Scientist: The target is coenzyme PQQ synthesis protein D (PqqD) from Synechococcales: MNSTPESCTYKRNPKAIFTDLDGETALFQSETCDYLILNSTGSEIWQLLKSPLTANEICDKLTDAYEVDPANCRSEVDAFLSIAIEKEVIQS

The starting binder is a nanobody, numbered sequentially rather than by an antibody scheme: QVQLQESGGGLVQAGGSLRLSCAASGSDFRYYRMGWYRQAPGKEREFVATIYSDGNTNYADSVKGRFTISRDNAKNTVYLQMNSLKPEDTAVYYCAVEPPFGLYRVGDYDYWGQGTQVTVSS

Predicted starting complex, target first:
Amino acid sequence: MNSTPESCTYKRNPKAIFTDLDGETALFQSETCDYLILNSTGSEIWQLLKSPLTANEICDKLTDAYEVDPANCRSEVDAFLSIAIEKEVIQS
Amino acid sequence: QVQLQESGGGLVQAGGSLRLSCAASGSDFRYYRMGWYRQAPGKEREFVATIYSDGNTNYADSVKGRFTISRDNAKNTVYLQMNSLKPEDTAVYYCAVEPPFGLYRVGDYDYWGQGTQVTVSS
């Protein structure tokens, strides 16, 4: 059962093809034919997600690397994951 | 085509109140961070307030306790309630919708409105 966001892990969808473009990431979801762009921080999250991580683990890594408000970080991470799942580039 | 339309600006006496609205059309922004920025003549655009899809909010220090941001995801609308207005709040106020960590579909961009003037007289 994967009904709680706190315990849910997230990982890349293998159908999402990606390439680095000058510190950003371009994604192509081969089944939906959607093209997406990630900025430099989004690219770091994408790199972390080669292994399954929870939203809290992603936030911990970002707040470890940057001086950011943890509550703001979690809100942004949750929004990012919601969109990425909707676009089928990340799976849980 | 995505459009953001601000409304509710105007002229108000110091100490007064205004409520700004920003309606977004052309897409569903329920997961996006929405916010307000302002630009006074001759100054850089500055952050005012933001609200995440989960309801978490952040404010510039200069407006904390006086301004309140809220959103209605069903209407794709963000609001800014501005109380205890001061002459230094005089500016053009811009609505913005921002993708998290820059995640956007190619062809979409950060979205900004045309702005609404707020003038606070002393």
């Amino acid at each position: 059962m994967n009904s709680t966001p706190e315990s849910c892990t997230y990982k890349r969808n293998p159908k999402a093809i990606f390439t680095d473009l000058d510190g950003e990431t371009a994604l192509f979801q081969s089944e939906t034919c959607d093209y997406l762009i990630l900025n430099s921080t989004g690219s770091e999250i994408w790199q972390l997600l080669k292994s399954p991580l929870t939203a809290n683990e992603i936030c911990d890594k970002l707040t470890d690397a940057y001086e950011v408000d943890p509550a703001n970080c979690r809100s942004e991470v949750d929004a990012f994951l919601s969109i990425a799942i909707e676009k089928e580039v990340i799976q849980s | 085509q995505v459009q953001l339309q601000e409304s509710g600006g105007g002229l108000v006496q110091a100490g007064g109140s205004l409520r700004l609205s920003c309606a977004a059309s052309g897409s569903d922004f329920r997961y996006y961070r929405m916010g307000w920025y302002r630009q006074a003549p001759g100054k850089e655009r500055e952050f005012v307030a933001t609200i995440y899809s989960d309801g978490n909010t952040n404010y510039a220090d200069s407006v904390k306790g006086r301004f309140t941001i809220s959103r209605d995801n069903a209407k794709n609308t963000v609001y800014l309630q501005m109380n205890s207005l001061k002459p230094e709040d005089t500016a053009v106020y811009y609505c913005a919708v921002e993708p998290p960590f820059g995640l956007y579909r190619v062809g979409d961009y950060d979205y900004w409105g045309q702005g609404t003037q707020v003038t606070v007289s002393s």

Where does it sit?

Colleague: Its CDR3 lies along the target's strand from Asp34 to Leu38 and reaches between the helices, while CDR1 and CDR2 face the helix carrying Glu76, Phe80 and Ile83. All structures and binding changes here are computed, with none confirmed by measurement.

Scientist: In the binder's CDR3, Arg105 forms a salt bridge with the target's Asp34 and rests on Leu36, near the like-charged Lys87. True or false: arginine 105 to serine boosts predicted affinity.

Colleague: False; predicted affinity stays about level. Serine only grazes that patch, and the binder's Arg30 also loses its salt bridge to the target's Glu86. Neither bridge seems essential.

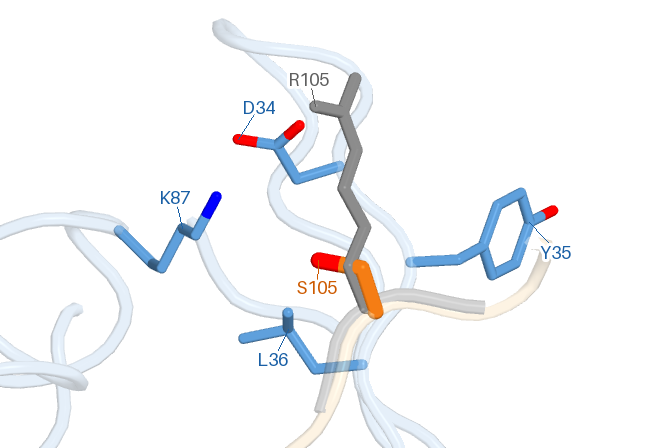
Arginine 105 to serine, with the old side chain gray, the new one orange, and the target's Asp34, Tyr35, Leu36 and Lys87 blue. The close-ups each come from a single predicted structure, whose polar contacts are dashed; the discussion ignores those that don't recur across predictions.

Scientist: Phe101 in CDR3 nestles among the target's Thr41, Ile45, Leu62, Glu76, Val77 and Phe80, and its backbone hydrogen-bonds to Asn39 and Glu76. Tell me what phenylalanine 101 to proline does to affinity.

Colleague: It lowers predicted affinity sharply, and no reliable pose emerges. Proline lacks both a large ring and a backbone NH, so it probably sacrifices pocket filling and hydrogen bonding together.

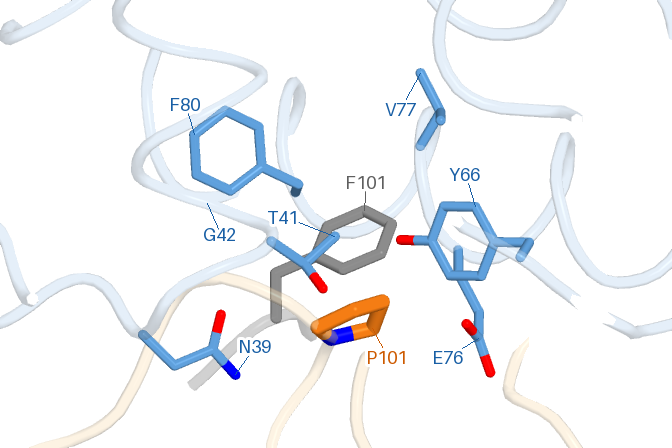
Phenylalanine 101 to proline, with the target's Asn39, Thr41, Glu76, Val77 and Phe80.

Scientist: Its neighbor Pro100 sits against the target's Glu76, Ala79, Phe80 and Ile83. Assess whether proline 100 to leucine damages binding.

Colleague: It does; predicted binding suffers, and the placement becomes uncertain. Leucine is hydrophobic too, so proline's compactness or rigidity may be what counts.

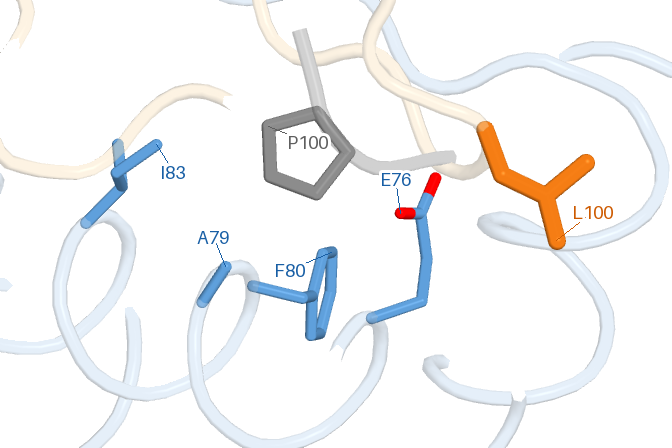
Proline 100 to leucine, laid onto the earlier pose beside the target's Glu76, Ala79, Phe80 and Ile83.

Scientist: Tyr52 in CDR2 lies across the target's Asn72, Ser75 and Glu76. Does tyrosine 52 to valine disrupt association?

Colleague: Yes, modelled association is weaker, with no dependable pose. Valine is probably too short to cover that stretch of helix.

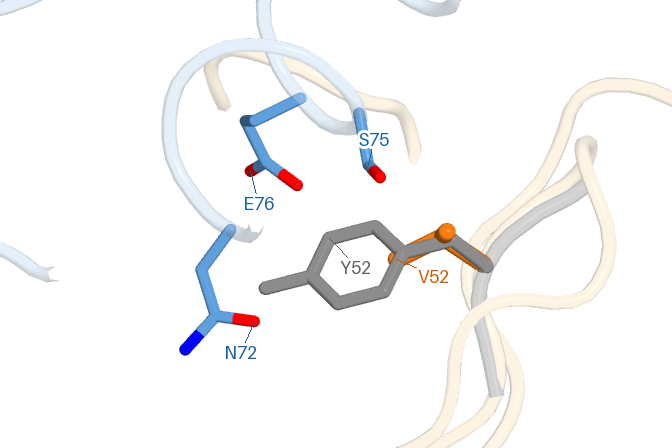
Tyrosine 52 to valine, overlaid on the earlier pose with the target's Asn72, Ser75 and Glu76.

Scientist: Arg33 in CDR1 makes a salt bridge to the target's Glu76. True or false: arginine 33 to aspartate makes a weaker binder.

Colleague: True, it is predicted to be far weaker, and it cannot be placed with confidence. Facing one acid with another likely turns attraction into repulsion.

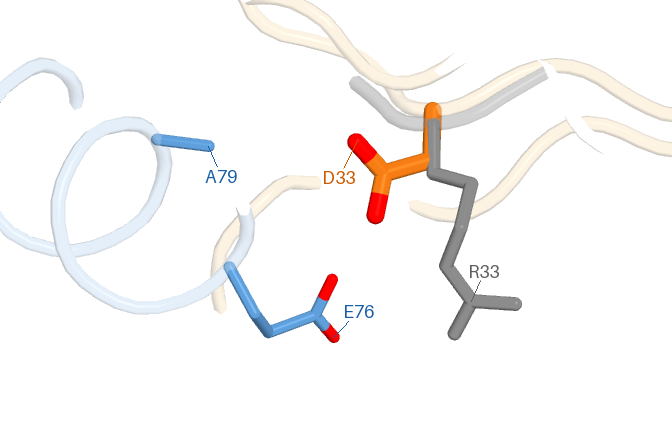
Arginine 33 to aspartate, laid onto the earlier pose near the target's Glu76 and Ala79.

Scientist: If we change that same partner of Glu76 differently, arginine 33 to asparagine, do we lose affinity?

Colleague: Yes, predicted affinity falls, though less than with aspartate, and the pose is again unsettled. A neutral residue avoids repulsion, so this suggests that arginine's charge or reach is valuable in itself.

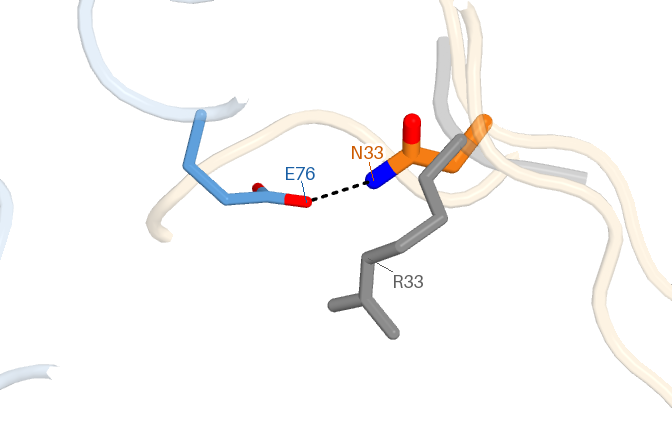
Arginine 33 to asparagine, with the target's Glu76.

Scientist: Back to the binder's Pro100, against the helix around Ala79 and Phe80. True or false: proline 100 to histidine raises affinity.

Colleague: False; computed affinity drops steeply, with no convincing pose. A bulky polar ring probably fits poorly in this close, largely nonpolar contact.

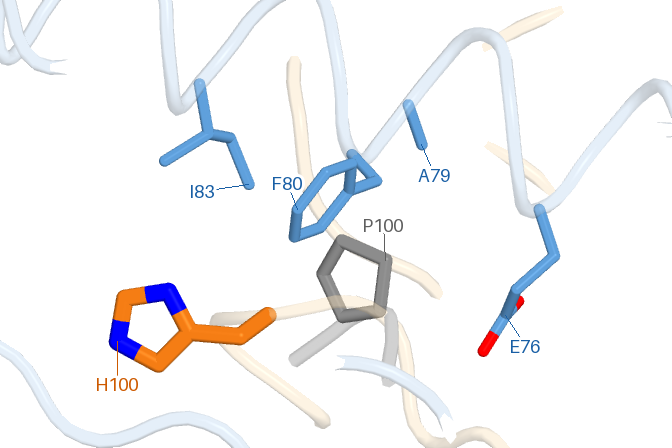
Proline 100 to histidine, overlaid on the earlier pose with the target's Glu76, Ala79, Phe80 and Ile83.

Scientist: That proline also touches the target's acidic Glu76. What does proline 100 to lysine do to affinity?

Colleague: It greatly lowers predicted affinity and leaves the pose in doubt. All three replacements are larger and free the backbone, and the two polar ones fare worst, which suggests a tight, hydrophobic spot.

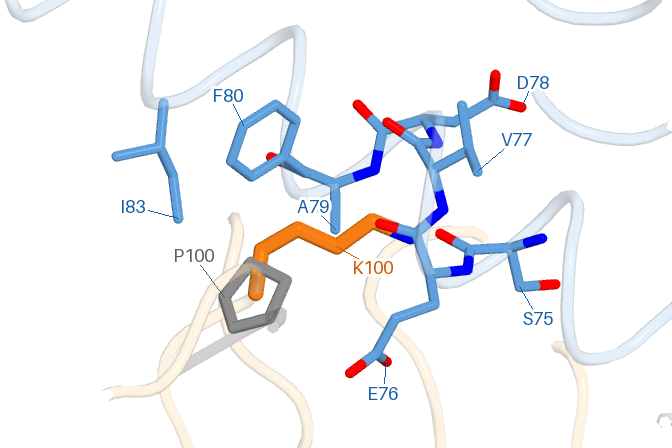
Proline 100 to lysine, laid onto the earlier pose along the target's helix from Ser75 to Ile83.

Scientist: Return to the binder's Arg105, which pairs with Asp34 and leans on Leu36. Assess whether arginine 105 to lysine harms binding.

Colleague: It doesn't; predicted binding is about the same. Lysine keeps the salt bridge but leaves Leu36. Since serine does about as well, the position looks tolerant. The starting design remains the incumbent.

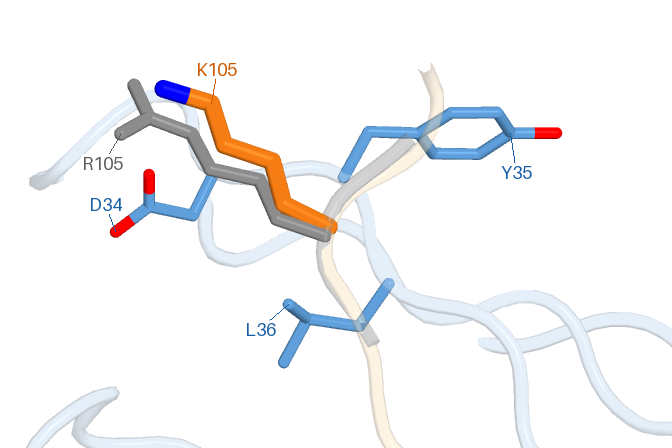
Arginine 105 to lysine, with the target's Asp34, Tyr35 and Leu36.

Scientist: Ser53 in CDR2 just brushes the target's Ala79. Does serine 53 to glycine disrupt association?

Colleague: No, association is predicted to improve, and this variant becomes the incumbent. Glycine makes no steady target contact, so the contacts don't explain the gain. It may let the loop turn more comfortably.

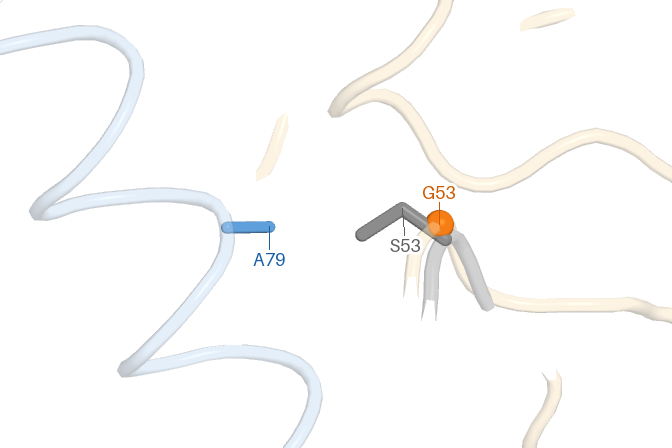
Serine 53 to glycine, with the target's Ala79.

Scientist: Tyr31 in CDR1 rests on the target's Ser82 and Ile83. True or false: tyrosine 31 to arginine weakens the incumbent's binding.

Colleague: True, modelled binding is much weaker, and no trustworthy pose is found. A flexible, charged chain is probably a poor substitute for a flat ring over Ile83.

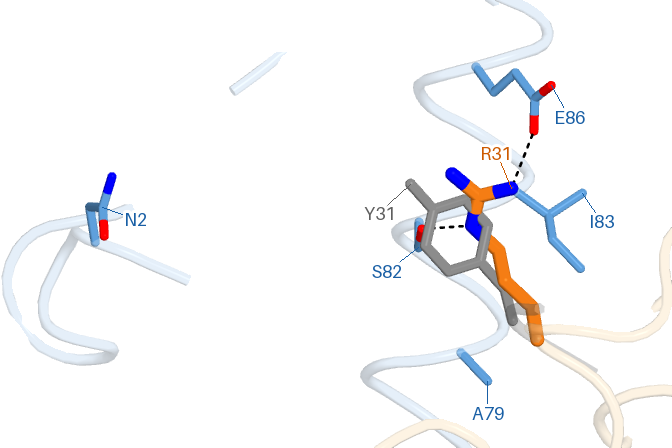
Tyrosine 31 to arginine, with the target's Ala79, Ser82, Ile83 and Glu86.

Scientist: Tyr104 in CDR3 lies against the target's Ile37, and their backbones share a hydrogen bond. If we change tyrosine 104 to lysine, do we lose affinity?

Colleague: No, we gain a great deal in the prediction, and the new incumbent carries both Gly53 and Lys104. Lysine keeps both interactions with Ile37, while the binder's Phe101 loses one of its bonds to Asn39 and its Val106 slips off Ile37. Those contacts don't account for the gain. A positive charge may suit this acidic target, but that is conjecture.

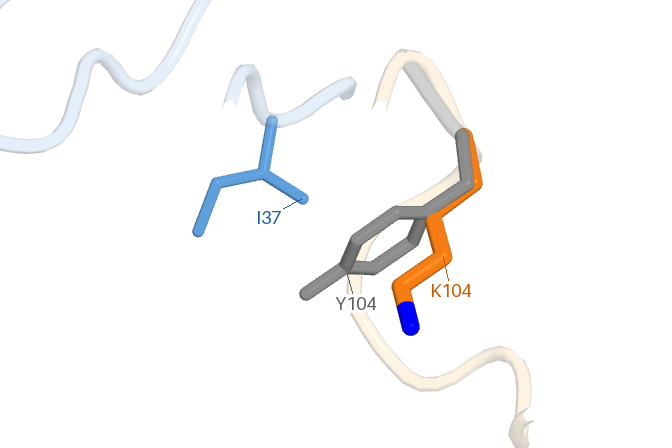
Tyrosine 104 to lysine, with the target's Ile37.

Scientist: Val106 in CDR3 now pairs its backbone with the target's Tyr35 and packs against Tyr35 and Leu36. True or false: valine 106 to glutamine boosts affinity.

Colleague: False; predicted affinity goes down. Glutamine loses those contacts and only skims Ile37. New polar contacts appear elsewhere, but the binder's Phe101 loses its backbone bond to Asn39. Valine's branched shape favors an extended backbone, which probably helps the strands pair.

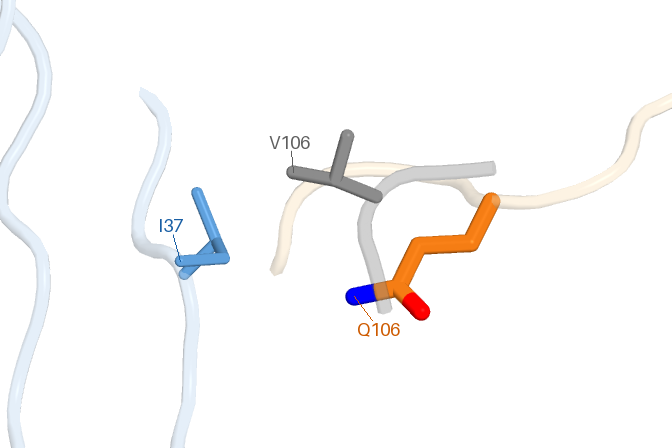
Valine 106 to glutamine near the target's Ile37, with the old binder laid onto the new pose.

Scientist: Asp54 in CDR2 touches and hydrogen-bonds to the target's Ser75, close to the like-charged Asp78. Tell me how aspartate 54 to glutamate affects affinity.

Colleague: It leaves predicted affinity essentially unchanged, so the incumbent stays. Glutamate keeps the hydrogen bond, escapes Asp78 and gives up the packing on Ser75, changes that may cancel out.

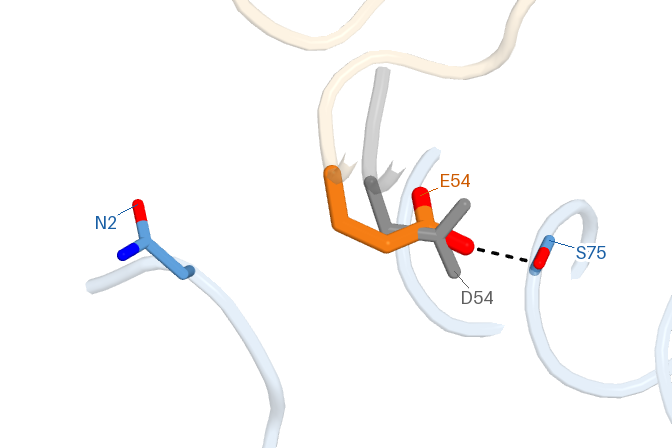
Aspartate 54 to glutamate, with the target's Asn2 and Ser75.

Scientist: The binder's Tyr52 still spans Asn72, Ser75 and Glu76. Assess whether tyrosine 52 to leucine damages binding.

Colleague: It does; computed binding declines. Leucine reaches only Glu76, and the binder's Asn56 loses its hydrogen bond to the target's Asn72. Together with valine, this suggests that the helix needs the ring's broad face.

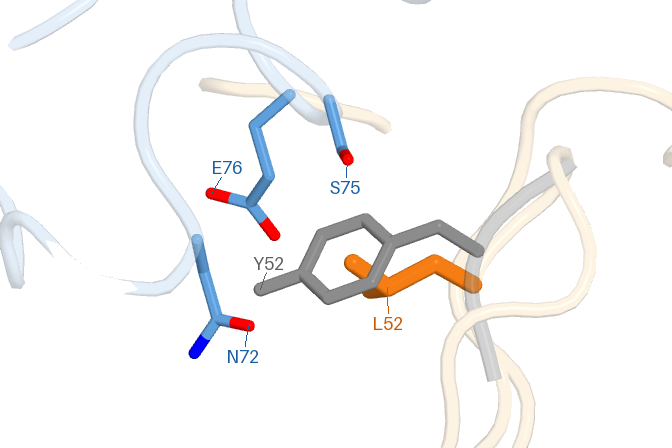
Tyrosine 52 to leucine, with the target's Asn72, Ser75 and Glu76.

Scientist: The binder's Phe101 fills its pocket, now touching the target's Gly42 too, with backbone bonds to Asn39 and Glu76. Does phenylalanine 101 to tyrosine disrupt association?

Colleague: No, predicted association is stronger, and Tyr101 joins the incumbent. It keeps the packing and the Asn39 bond, although the Glu76 bond goes and the binder's Lys104 stops packing on Ile37. The pocket apparently has room for a hydroxyl, but no new hydrogen bond explains the gain.

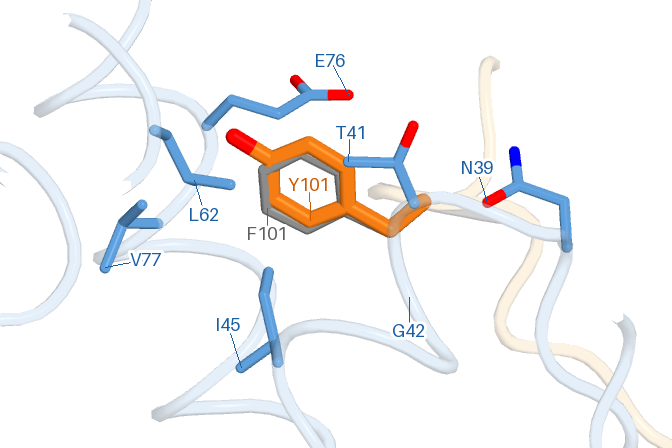
Phenylalanine 101 to tyrosine, among the target's Asn39, Thr41, Gly42, Ile45, Leu62, Glu76 and Val77.

Scientist: The binder's Tyr31 now covers the target's Met1 as well as Ser82 and Ile83. True or false: tyrosine 31 to threonine makes a weaker binder.

Colleague: True, it is expected to bind more weakly. Threonine makes only glancing contact with Ala79, Ser82 and Ile83, and the binder's Asn58 loses its hydrogen bond to Asn72. As with arginine, losing the aromatic surface is the likely cost.

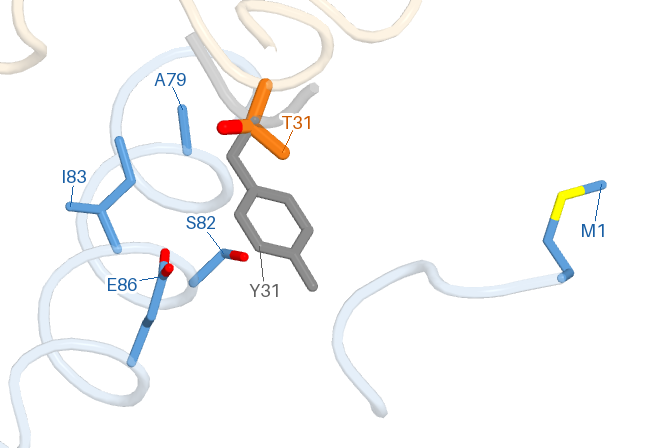
Tyrosine 31 to threonine, with the target's Met1, Ala79, Ser82, Ile83 and Glu86.

Scientist: Which design is best overall?

Colleague: The one combining serine 53 to glycine, tyrosine 104 to lysine and phenylalanine 101 to tyrosine. It is predicted to bind far better than the start, with a confidently modelled interface: QVQLQESGGGLVQAGGSLRLSCAASGSDFRYYRMGWYRQAPGKEREFVATIYGDGNTNYADSVKGRFTISRDNAKNTVYLQMNSLKPEDTAVYYCAVEPPYGLKRVGDYDYWGQGTQVTVSS

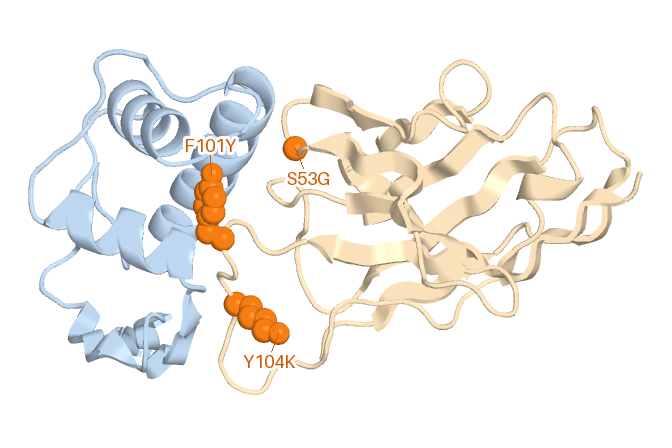
The final complex, with the target pale blue, the binder pale orange and the changed side chains as orange spheres.

Scientist: What does this target want from a binder?

Colleague: The predictions favor an aromatic at binder position 101, preferably tyrosine, filling the pocket between the helices. Beside it belong a compact proline at 100 and an arginine at 33 to pair with the target's Glu76. Tyrosines at 31 and 52 cover the helix, and valine at 106 supports backbone pairing with the target's strand. Leu103 also makes broad hydrophobic contact, though no variant tests it.

Glycine at 53 and lysine at 104 are favored for reasons the contacts leave open, while 105 tolerates serine or lysine and 54 takes either acid. The predictions argue against an acid or a short neutral residue at 33, bulk or charge at 100, proline at 101, glutamine at 106, and giving up the rings at 31 and 52.